# Varying an antibody interface against a bacterial DUF5615 protein

The starting design is an antibody Fv of 223 residues with no reliably predicted position on its target, a bacterial DUF5615 domain-containing protein. All structures and binding outcomes here come from a structure prediction model, and none has been measured.

Target sequence: MKLLFDHNLSPQLVKLLADLFPESTHVYLLGMDQSEDQEVWNYAQNNDFTIVTRDSDYNELLTLRGFPPKVIWIRRGNCSTTAIETMLRSHLADIQALNDDLTLGVLTLY

Starting design: VH: QVQLQESGPGLVKPSETLSLTCTVSGFSVSDSSWHWVRQAPGKGLEWLGVIENNGNTKYNTPFTSRLTISVDTSKNQFSLKLSSVTAADTAVYYCARDDQLAFAHWGQGTLVTVSS VL: EIVLTQSPDFQSVTPKEKVTITCRASQSVFKLLHWYQQKPDQSPKLLIKHATTLESGIPSRFSGSGSGTDFTLTINSLEAEDAATYYCQQSLNRPWTFGQGTKLEIK

Computed backbone of the complex, before any changes:
Amino acid sequence: MKLLFDHNLSPQLVKLLADLFPESTHVYLLGMDQSEDQEVWNYAQNNDFTIVTRDSDYNELLTLRGFPPKVIWIRRGNCSTTAIETMLRSHLADIQALNDDLTLGVLTLY
Amino acid sequence: QVQLQESGPGLVKPSETLSLTCTVSGFSVSDSSWHWVRQAPGKGLEWLGVIENNGNTKYNTPFTSRLTISVDTSKNQFSLKLSSVTAADTAVYYCARDDQLAFAHWGQGTLVTVSS
Amino acid sequence: EIVLTQSPDFQSVTPKEKVTITCRASQSVFKLLHWYQQKPDQSPKLLIKHATTLESGIPSRFSGSGSGTDFTLTINSLEAEDAATYYCQQSLNRPWTFGQGTKLEIK
Repeated sequence: MKLLFDHNLSPQLVKLLADLFPESTHVYLLGMDQSEDQEVWNYAQNNDFTIVTRDSDYNELLTLRGFPPKVIWIRRGNCSTTAIETMLRSHLADIQALNDDLTLGVLTLY
Repeated sequence: QVQLQESGPGLVKPSETLSLTCTVSGFSVSDSSWHWVRQAPGKGLEWLGVIENNGNTKYNTPFTSRLTISVDTSKNQFSLKLSSVTAADTAVYYCARDDQLAFAHWGQGTLVTVSS
Repeated sequence: EIVLTQSPDFQSVTPKEKVTITCRASQSVFKLLHWYQQKPDQSPKLLIKHATTLESGIPSRFSGSGSGTDFTLTINSLEAEDAATYYCQQSLNRPWTFGQGTKLEIK
């Protein structure tokens, strides 16, 4: 499973989570940090990434276009990159379940 | 220290199937995306296709009807089969590991000659 | 399909010179452009990934620049061991494609 971290998350998450998600990347590392959401969406869809974001912006694309890609939506405010790492690690089973689910396109983490 | 090694016959007759295996060591074949790239003598590099860690495959357009890439997790190997070969398929064949969308790990390459 | 066009096709160079190789993409590849070195009878070797990131173990005389459609590989002081063919490669869209190659020879 590959994660694509949106610009509102630290690129350091790629390294921090490489043991669980070794093929994950970040929009900054791709040079897409200033790209429109549709370009990021199309890239994730075409390359089998799950989008990880702190914003609700991708929920509208999910509603209009359906999955893939799937979305992990982080709704916890004001937290460190380490807190986000811990959150993703502790929800690994839920993330794997999202990936296999035929009806759900978003996993919301608080 | 991820290592990749191609193996298979160096000579294949026209119209037959070219079959190669890449043996992976130092990494689980289940945890990455794996590619085949070839290079005809004196020519440039040509991407053939990929098998992703979820089992999905994608092939370069000229090869979609002839190419099969597969994985054997019990042997930690992935393989290439190219059917109906011609002299134009004579090349050095490389296996490669996709790491952050770049090829940091390559096999040594194996020459396959298609000749009567 | 994204076409990568390298320039020049061939260059004969003197040691210690600065060498510049360009790669132009037919559409934006953002930073998903990588550079490889290939010596005769060897596998390609990754030099630069994501347009600008020097791969571990590669000498600092190699550098990459650009984003979008125009990319450059620079060898800031050529050494004799740098005689090789150099390829750019994009990984934005499948099929992944390579440039036609640039061969550097020592005068």

The prefixes H: and L: mark the antibody's heavy and light chains, and unprefixed residues belong to the target. Numbering is sequential along each chain. Each round is compared with the working design, the best variant up to that point.

## Round 1: H:S33D/H:L101Q

H:Ser33 in CDR-H1 becomes an acid and H:Leu101 in CDR-H3 an amide, with no contacts assignable to either beforehand. The variant is inferior by the score and is dropped. Its placement remains uncertain, so contacts cannot explain why.

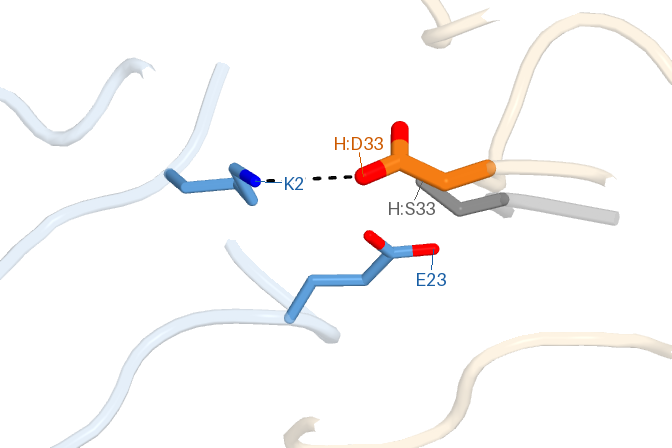
H:S33D near Lys2 and Glu23, with the old side chain gray, the new one orange and target residues blue. Only one of the repeated predictions is pictured each time, with dashes for its possible hydrogen bonds; the description keeps to bonds found in a majority of the models.

## Round 2: L:H50M/L:L92I

Methionine replaces L:His50 in CDR-L2, and isoleucine replaces L:Leu92 in CDR-L3, again without known partners. Predicted affinity is lower, so the start stays. The antibody still has no settled position, and neither change can be blamed individually.

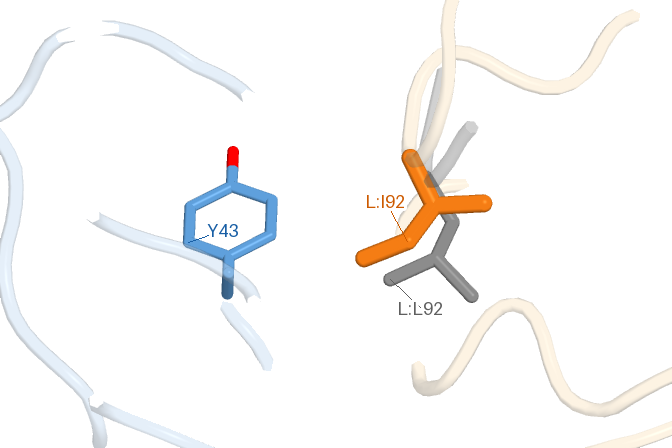
L:L92I beside target Tyr43.

## Round 3: H:N53T

H:Asn53 in CDR-H2, also without defined contacts, becomes threonine. The variant is far more likely to bind, by the model, and becomes the working design. The antibody now docks clearly, with H:Thr53 resting against Glu23 and hydrogen bonding to it, partly through backbone. A compact side chain offering both a hydroxyl and a methyl group probably suits this close approach.

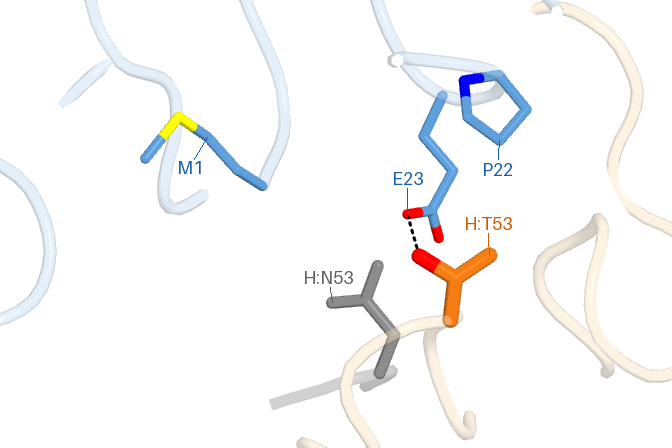
H:N53T with target Met1, Pro22 and Glu23.

## Round 4: H:E52Y

Tyrosine replaces H:Glu52 in CDR-H2, which forms a salt bridge with Lys2 but lies near the acids Glu23 and Asp48. The change is expected to reduce affinity and is set aside. Tyrosine only grazes Lys2 and Glu23, although L:Arg94 gains a hydrogen bond to the Asn46 backbone. In this setting, the ring apparently fails to compensate for the lost salt bridge.

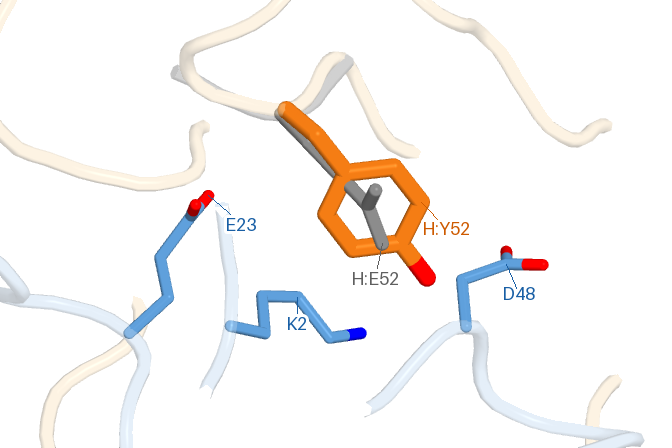
H:E52Y with target Lys2, Glu23 and Asp48.

## Round 5: H:E52K/L:L92Y

H:Glu52, the partner of Lys2, becomes lysine, while L:Leu92, which lies against Tyr43, becomes tyrosine. Predicted affinity is far lower, and the pair is discarded. The model can no longer place the antibody reliably. Repulsion from Lys2 is plausible, though this round alone cannot separate the changes.

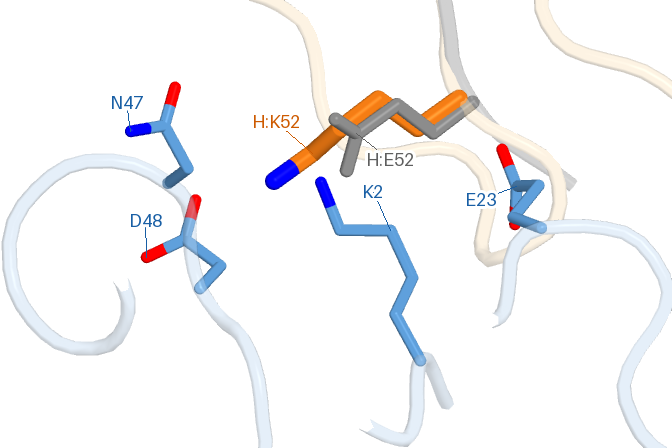
H:E52K overlaid on the earlier pose, with target Lys2, Glu23 and Asp48.

## Round 6: L:L92Y

Now only L:Leu92, next to Tyr43, becomes tyrosine. The result is superior by the score and is carried forward. L:Tyr92 keeps the Tyr43 contact and adds a backbone hydrogen bond to Asn47, while L:Arg94 gains a salt bridge with Asp48. Aromatic packing may seat the loop better. This also points to H:E52K as the likely problem in round 5.

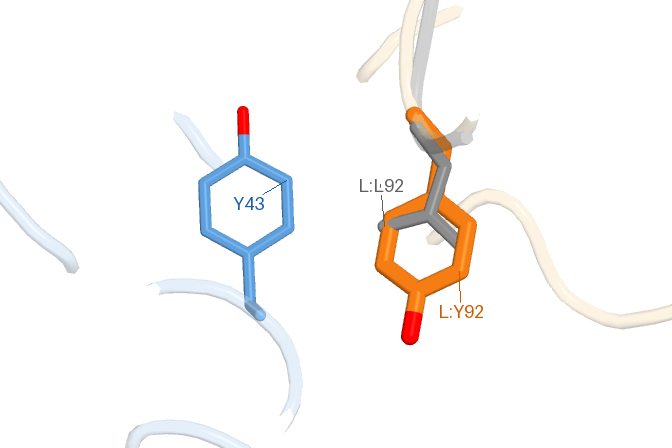
L:L92Y beside target Tyr43.

## Round 7: L:R94W

L:Arg94 in CDR-L3 pairs with Asp48 but sits near the positive Lys2. With tryptophan there, predicted affinity is about the same, so arginine stays. The indole only brushes Asn46 and Asn47. Losing an attraction and a repulsion together may roughly cancel out.

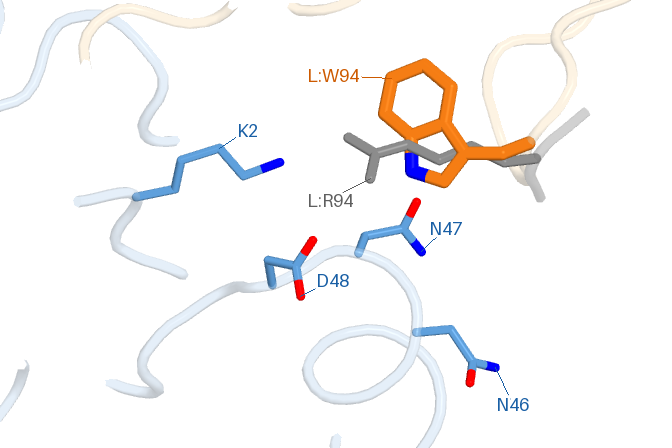
L:R94W with target Lys2, Asn46, Asn47 and Asp48.

## Round 8: H:Q100Y

Tyrosine replaces H:Gln100 in CDR-H3, which hydrogen bonds to Thr25 and the Ser24 backbone. By the model, this variant is less likely to bind, and it is dropped. The ring lies against Val14 and Lys15 instead, packing that seems a poor exchange for well-aligned hydrogen bonds.

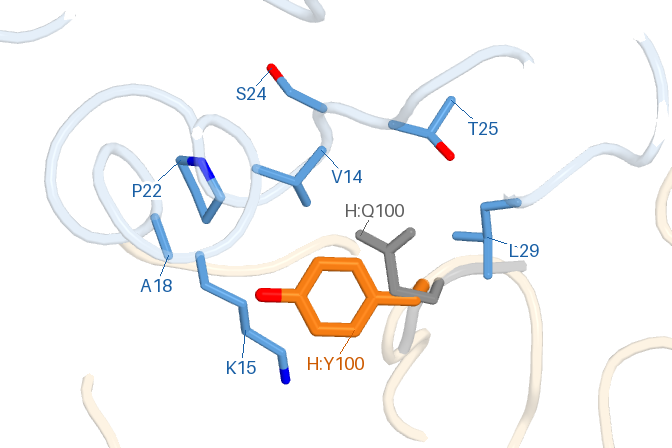
H:Q100Y with target Val14, Lys15, Ser24 and Thr25.

## Round 9: H:L101F

H:Leu101, in faint contact with Leu30 and Tyr43, becomes phenylalanine. The two designs are about level by the score, and leucine remains. Phenylalanine nestles against Thr25, Leu30 and Phe49, and the contacts do not explain why this fuller packing brings no gain.

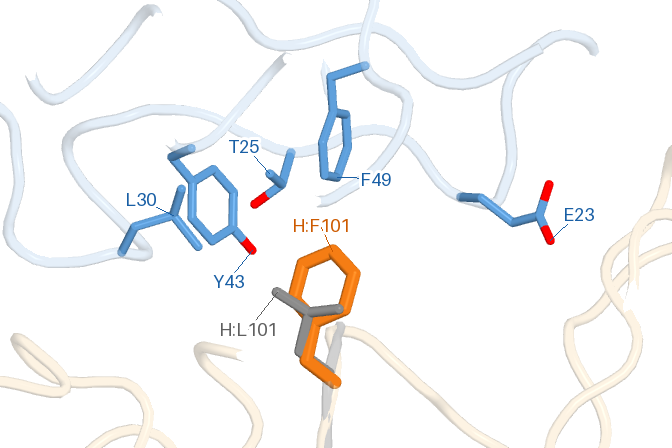
H:L101F with target Thr25, Leu30, Tyr43 and Phe49.

## Round 10: H:Q100D

Aspartate takes the place of H:Gln100, the hydrogen-bonding partner of Ser24 and Thr25. This is expected to reduce affinity sharply, so glutamine stays. A salt bridge with Lys15 replaces the original bonds. Together with round 8, this suggests that glutamine's reach and amide group matter more than new contacts nearby.

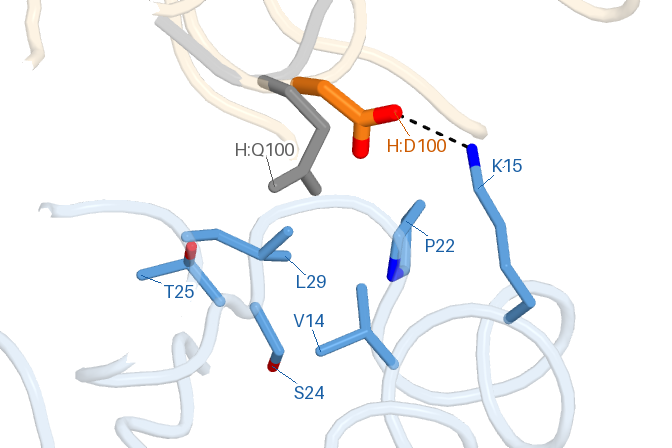
H:Q100D with target Lys15, Ser24 and Thr25.

## Round 11: L:L32Y

L:Leu32 in CDR-L1, tucked against Leu30 and Tyr43, becomes tyrosine. The variant is far inferior by the score and is rejected. No dependable arrangement of the complex emerges, perhaps because the longer, rigid side chain crowds a patch that leucine fits.

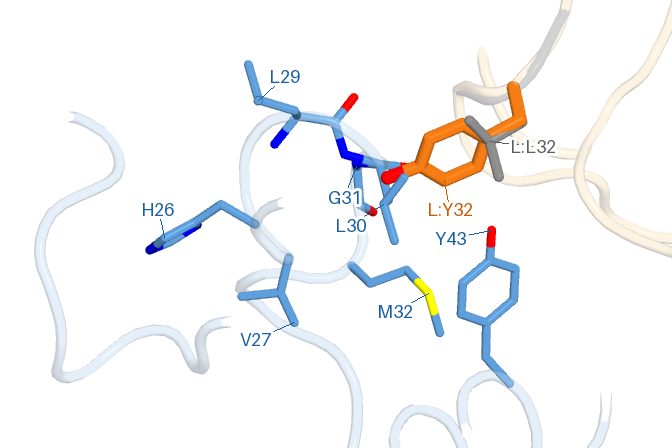
L:L32Y overlaid on the earlier pose, with target Leu30, Met32 and Tyr43.

## Round 12: L:R94Q

Neutral glutamine replaces L:Arg94, which bridges to Asp48 near Lys2. The change is expected to leave affinity essentially unaltered and is not adopted. Glutamine finds no lasting partner, and L:Tyr92 loses its backbone bond to Asn47. As in round 7, arginine's charge appears to offer little net benefit.

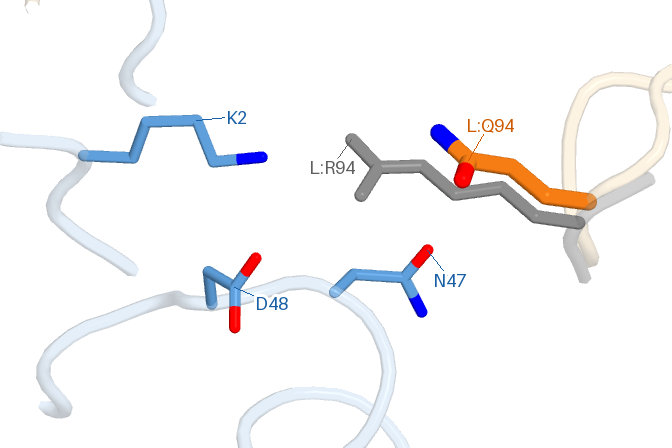
L:R94Q with target Lys2, Asn47 and Asp48.

## Round 13: L:F30L

L:Phe30 in CDR-L1 lies over Gly31 and Met32. With leucine in its place, predicted affinity is much lower, so phenylalanine is retained. Leucine contacts Met32 and Glu39, and neighboring L:Lys31 loses its backbone-to-backbone hydrogen bond with Leu30. The flat ring may hold the loop where that bond can form.

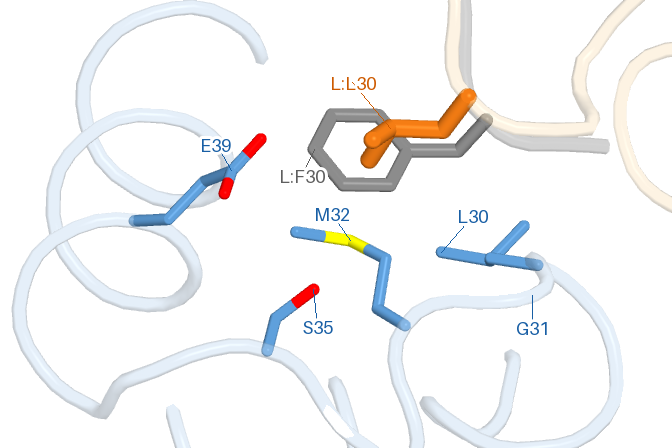
L:F30L with target Leu30, Gly31, Met32 and Glu39.

## Round 14: H:E52Y/L:R94Y

Tyrosines replace both H:Glu52, which pairs with Lys2 near the like-charged Asp48, and L:Arg94, which pairs with Asp48 near the like-charged Lys2. The combination is expected to enhance affinity and joins the working design. H:Tyr52 presses against Lys2 and Asp48 and hydrogen bonds to both, while L:Tyr94 rests on Asn47.

A neutral hydroxyl can partner either charge, which may suit this mixed patch. Yet H:E52Y fared worse in round 4, before either light-chain tyrosine was present, and L:R94Y is untested alone. The credit therefore belongs to the pair in this background.

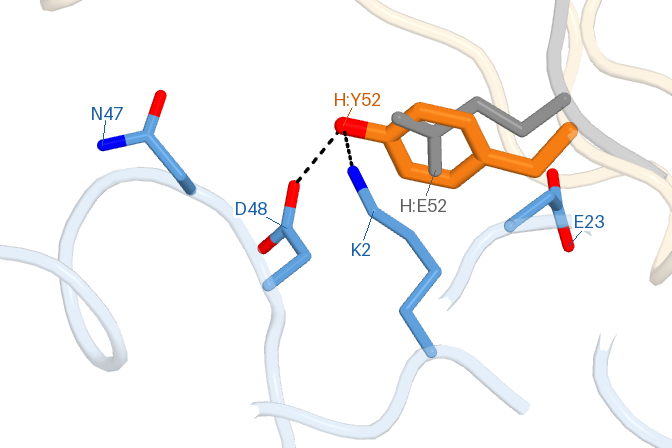
H:E52Y with target Lys2, Glu23, Asn47 and Asp48.

## Round 15: H:L101W

Tryptophan replaces H:Leu101, which now skims Thr25, Leu30 and Tyr43. The model finds the variant far less likely to bind, and leucine stays. The docking becomes uncertain. Since phenylalanine was tolerated earlier, the larger indole may exceed the available room.

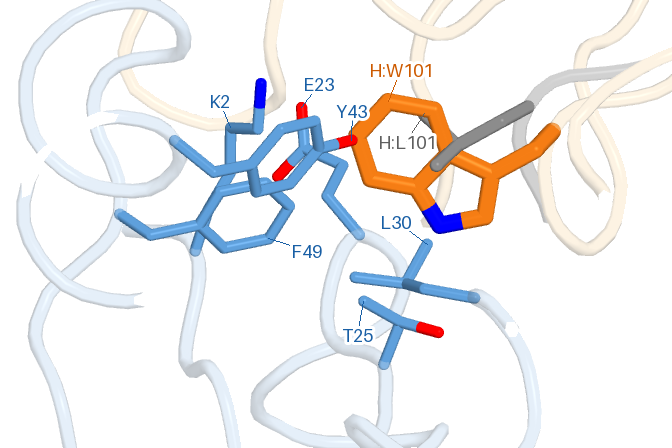
H:L101W with target Thr25, Leu30, Tyr43 and Phe49.

## Round 16: L:Y92H

L:Tyr92, which contacts Tyr43 and makes a backbone bond to Asn47, becomes histidine. By the score the result is greatly inferior, and tyrosine is kept. The antibody loses its defined placement. Both leucine and tyrosine have supported docking here, so histidine may be too polar to pack well against Tyr43.

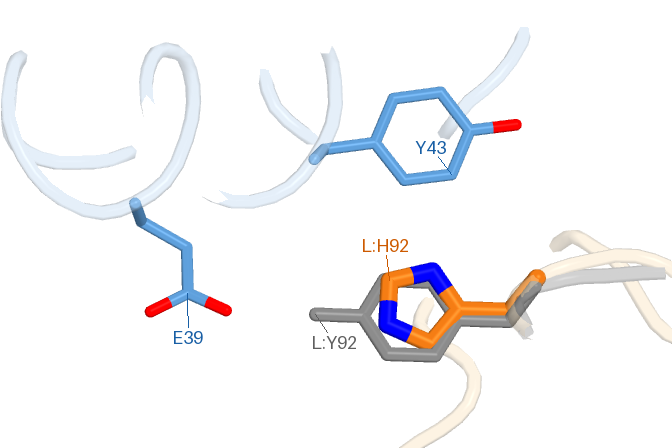
L:Y92H overlaid on the earlier pose, with target Glu39 and Tyr43.

## Round 17: H:Y52D

Aspartate replaces H:Tyr52, which packs and hydrogen bonds with Lys2 and Asp48. Predicted affinity is far lower, and the change is discarded. The acid sits near Asp48, while H:Asn54 gains a hydrogen bond to the Met1 backbone. Being shorter than the original glutamate, aspartate seems to incur the repulsion without reaching Lys2.

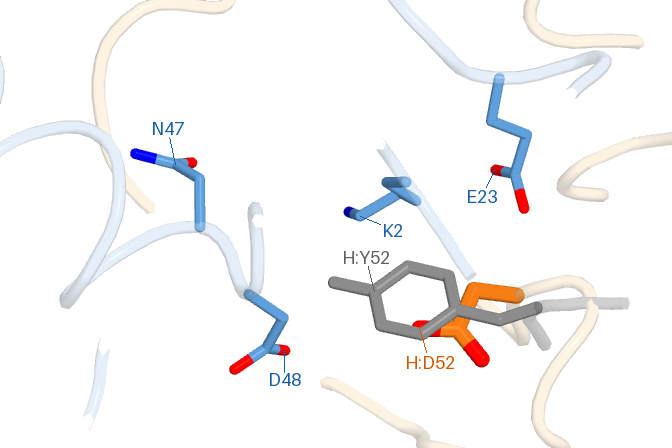
H:Y52D with target Lys2, Glu23, Asn47 and Asp48.

## Round 18: H:T53Y

H:Thr53, hydrogen bonded to Glu23 and lying against it, becomes tyrosine. The change is expected to reduce affinity greatly, so threonine remains. The model no longer settles on a complex, possibly because a bulky ring prevents the close approach to Glu23.

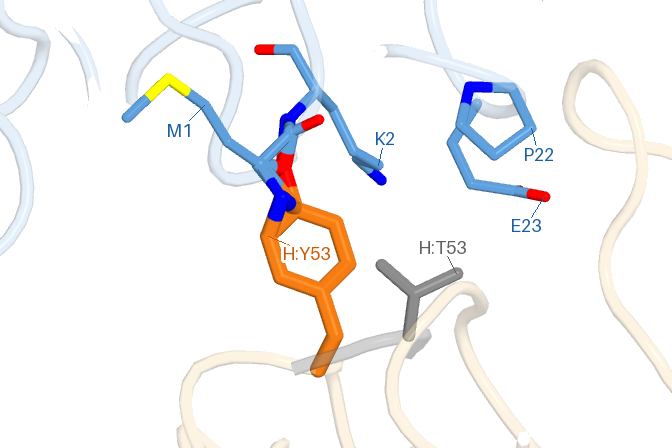
H:T53Y with target Met1, Lys2, Pro22 and Glu23.

## The resulting design

The best design carries H:E52Y/H:N53T/L:L92Y/L:R94Y, from rounds 3, 6 and 14. It is far superior to the start by the score, and its interface is predicted with confidence.

Final design: VH: QVQLQESGPGLVKPSETLSLTCTVSGFSVSDSSWHWVRQAPGKGLEWLGVIYTNGNTKYNTPFTSRLTISVDTSKNQFSLKLSSVTAADTAVYYCARDDQLAFAHWGQGTLVTVSS VL: EIVLTQSPDFQSVTPKEKVTITCRASQSVFKLLHWYQQKPDQSPKLLIKHATTLESGIPSRFSGSGSGTDFTLTINSLEAEDAATYYCQQSYNYPWTFGQGTKLEIK

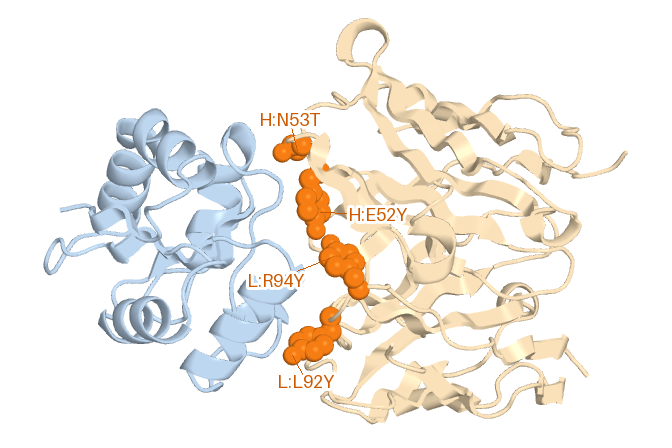
The whole final complex, with the target pale blue, the binder pale orange and side chains that differ from the start as orange spheres.

## What this target wants from a binder

On the heavy chain, the predictions favor well-placed hydrogen bonds. Compact H:Thr53 engages Glu23, as does H:Ser33, and the amide of H:Gln100 reaches Ser24 and Thr25. Around Lys2, Asn47 and Asp48, they favor neutral H:Tyr52 together with L:Tyr94, while H:Lys58 supplies a salt bridge to Asp48.

On the light chain, they favor closely fitted packing: aromatic L:Phe30 at Met32, aliphatic L:Leu32 against Leu30 and Tyr43, and L:Tyr92 against Tyr43, with the backbone bond from L:Lys31 to Leu30 preserved.

The predictions argue against extra bulk at H:53 and L:32, tryptophan at H:101, aspartate at H:52 or H:100, tyrosine at H:100, leucine at L:30, histidine at L:92 and probably lysine at H:52. They also disfavor trading an existing hydrogen bond at H:100 for new packing or a salt bridge.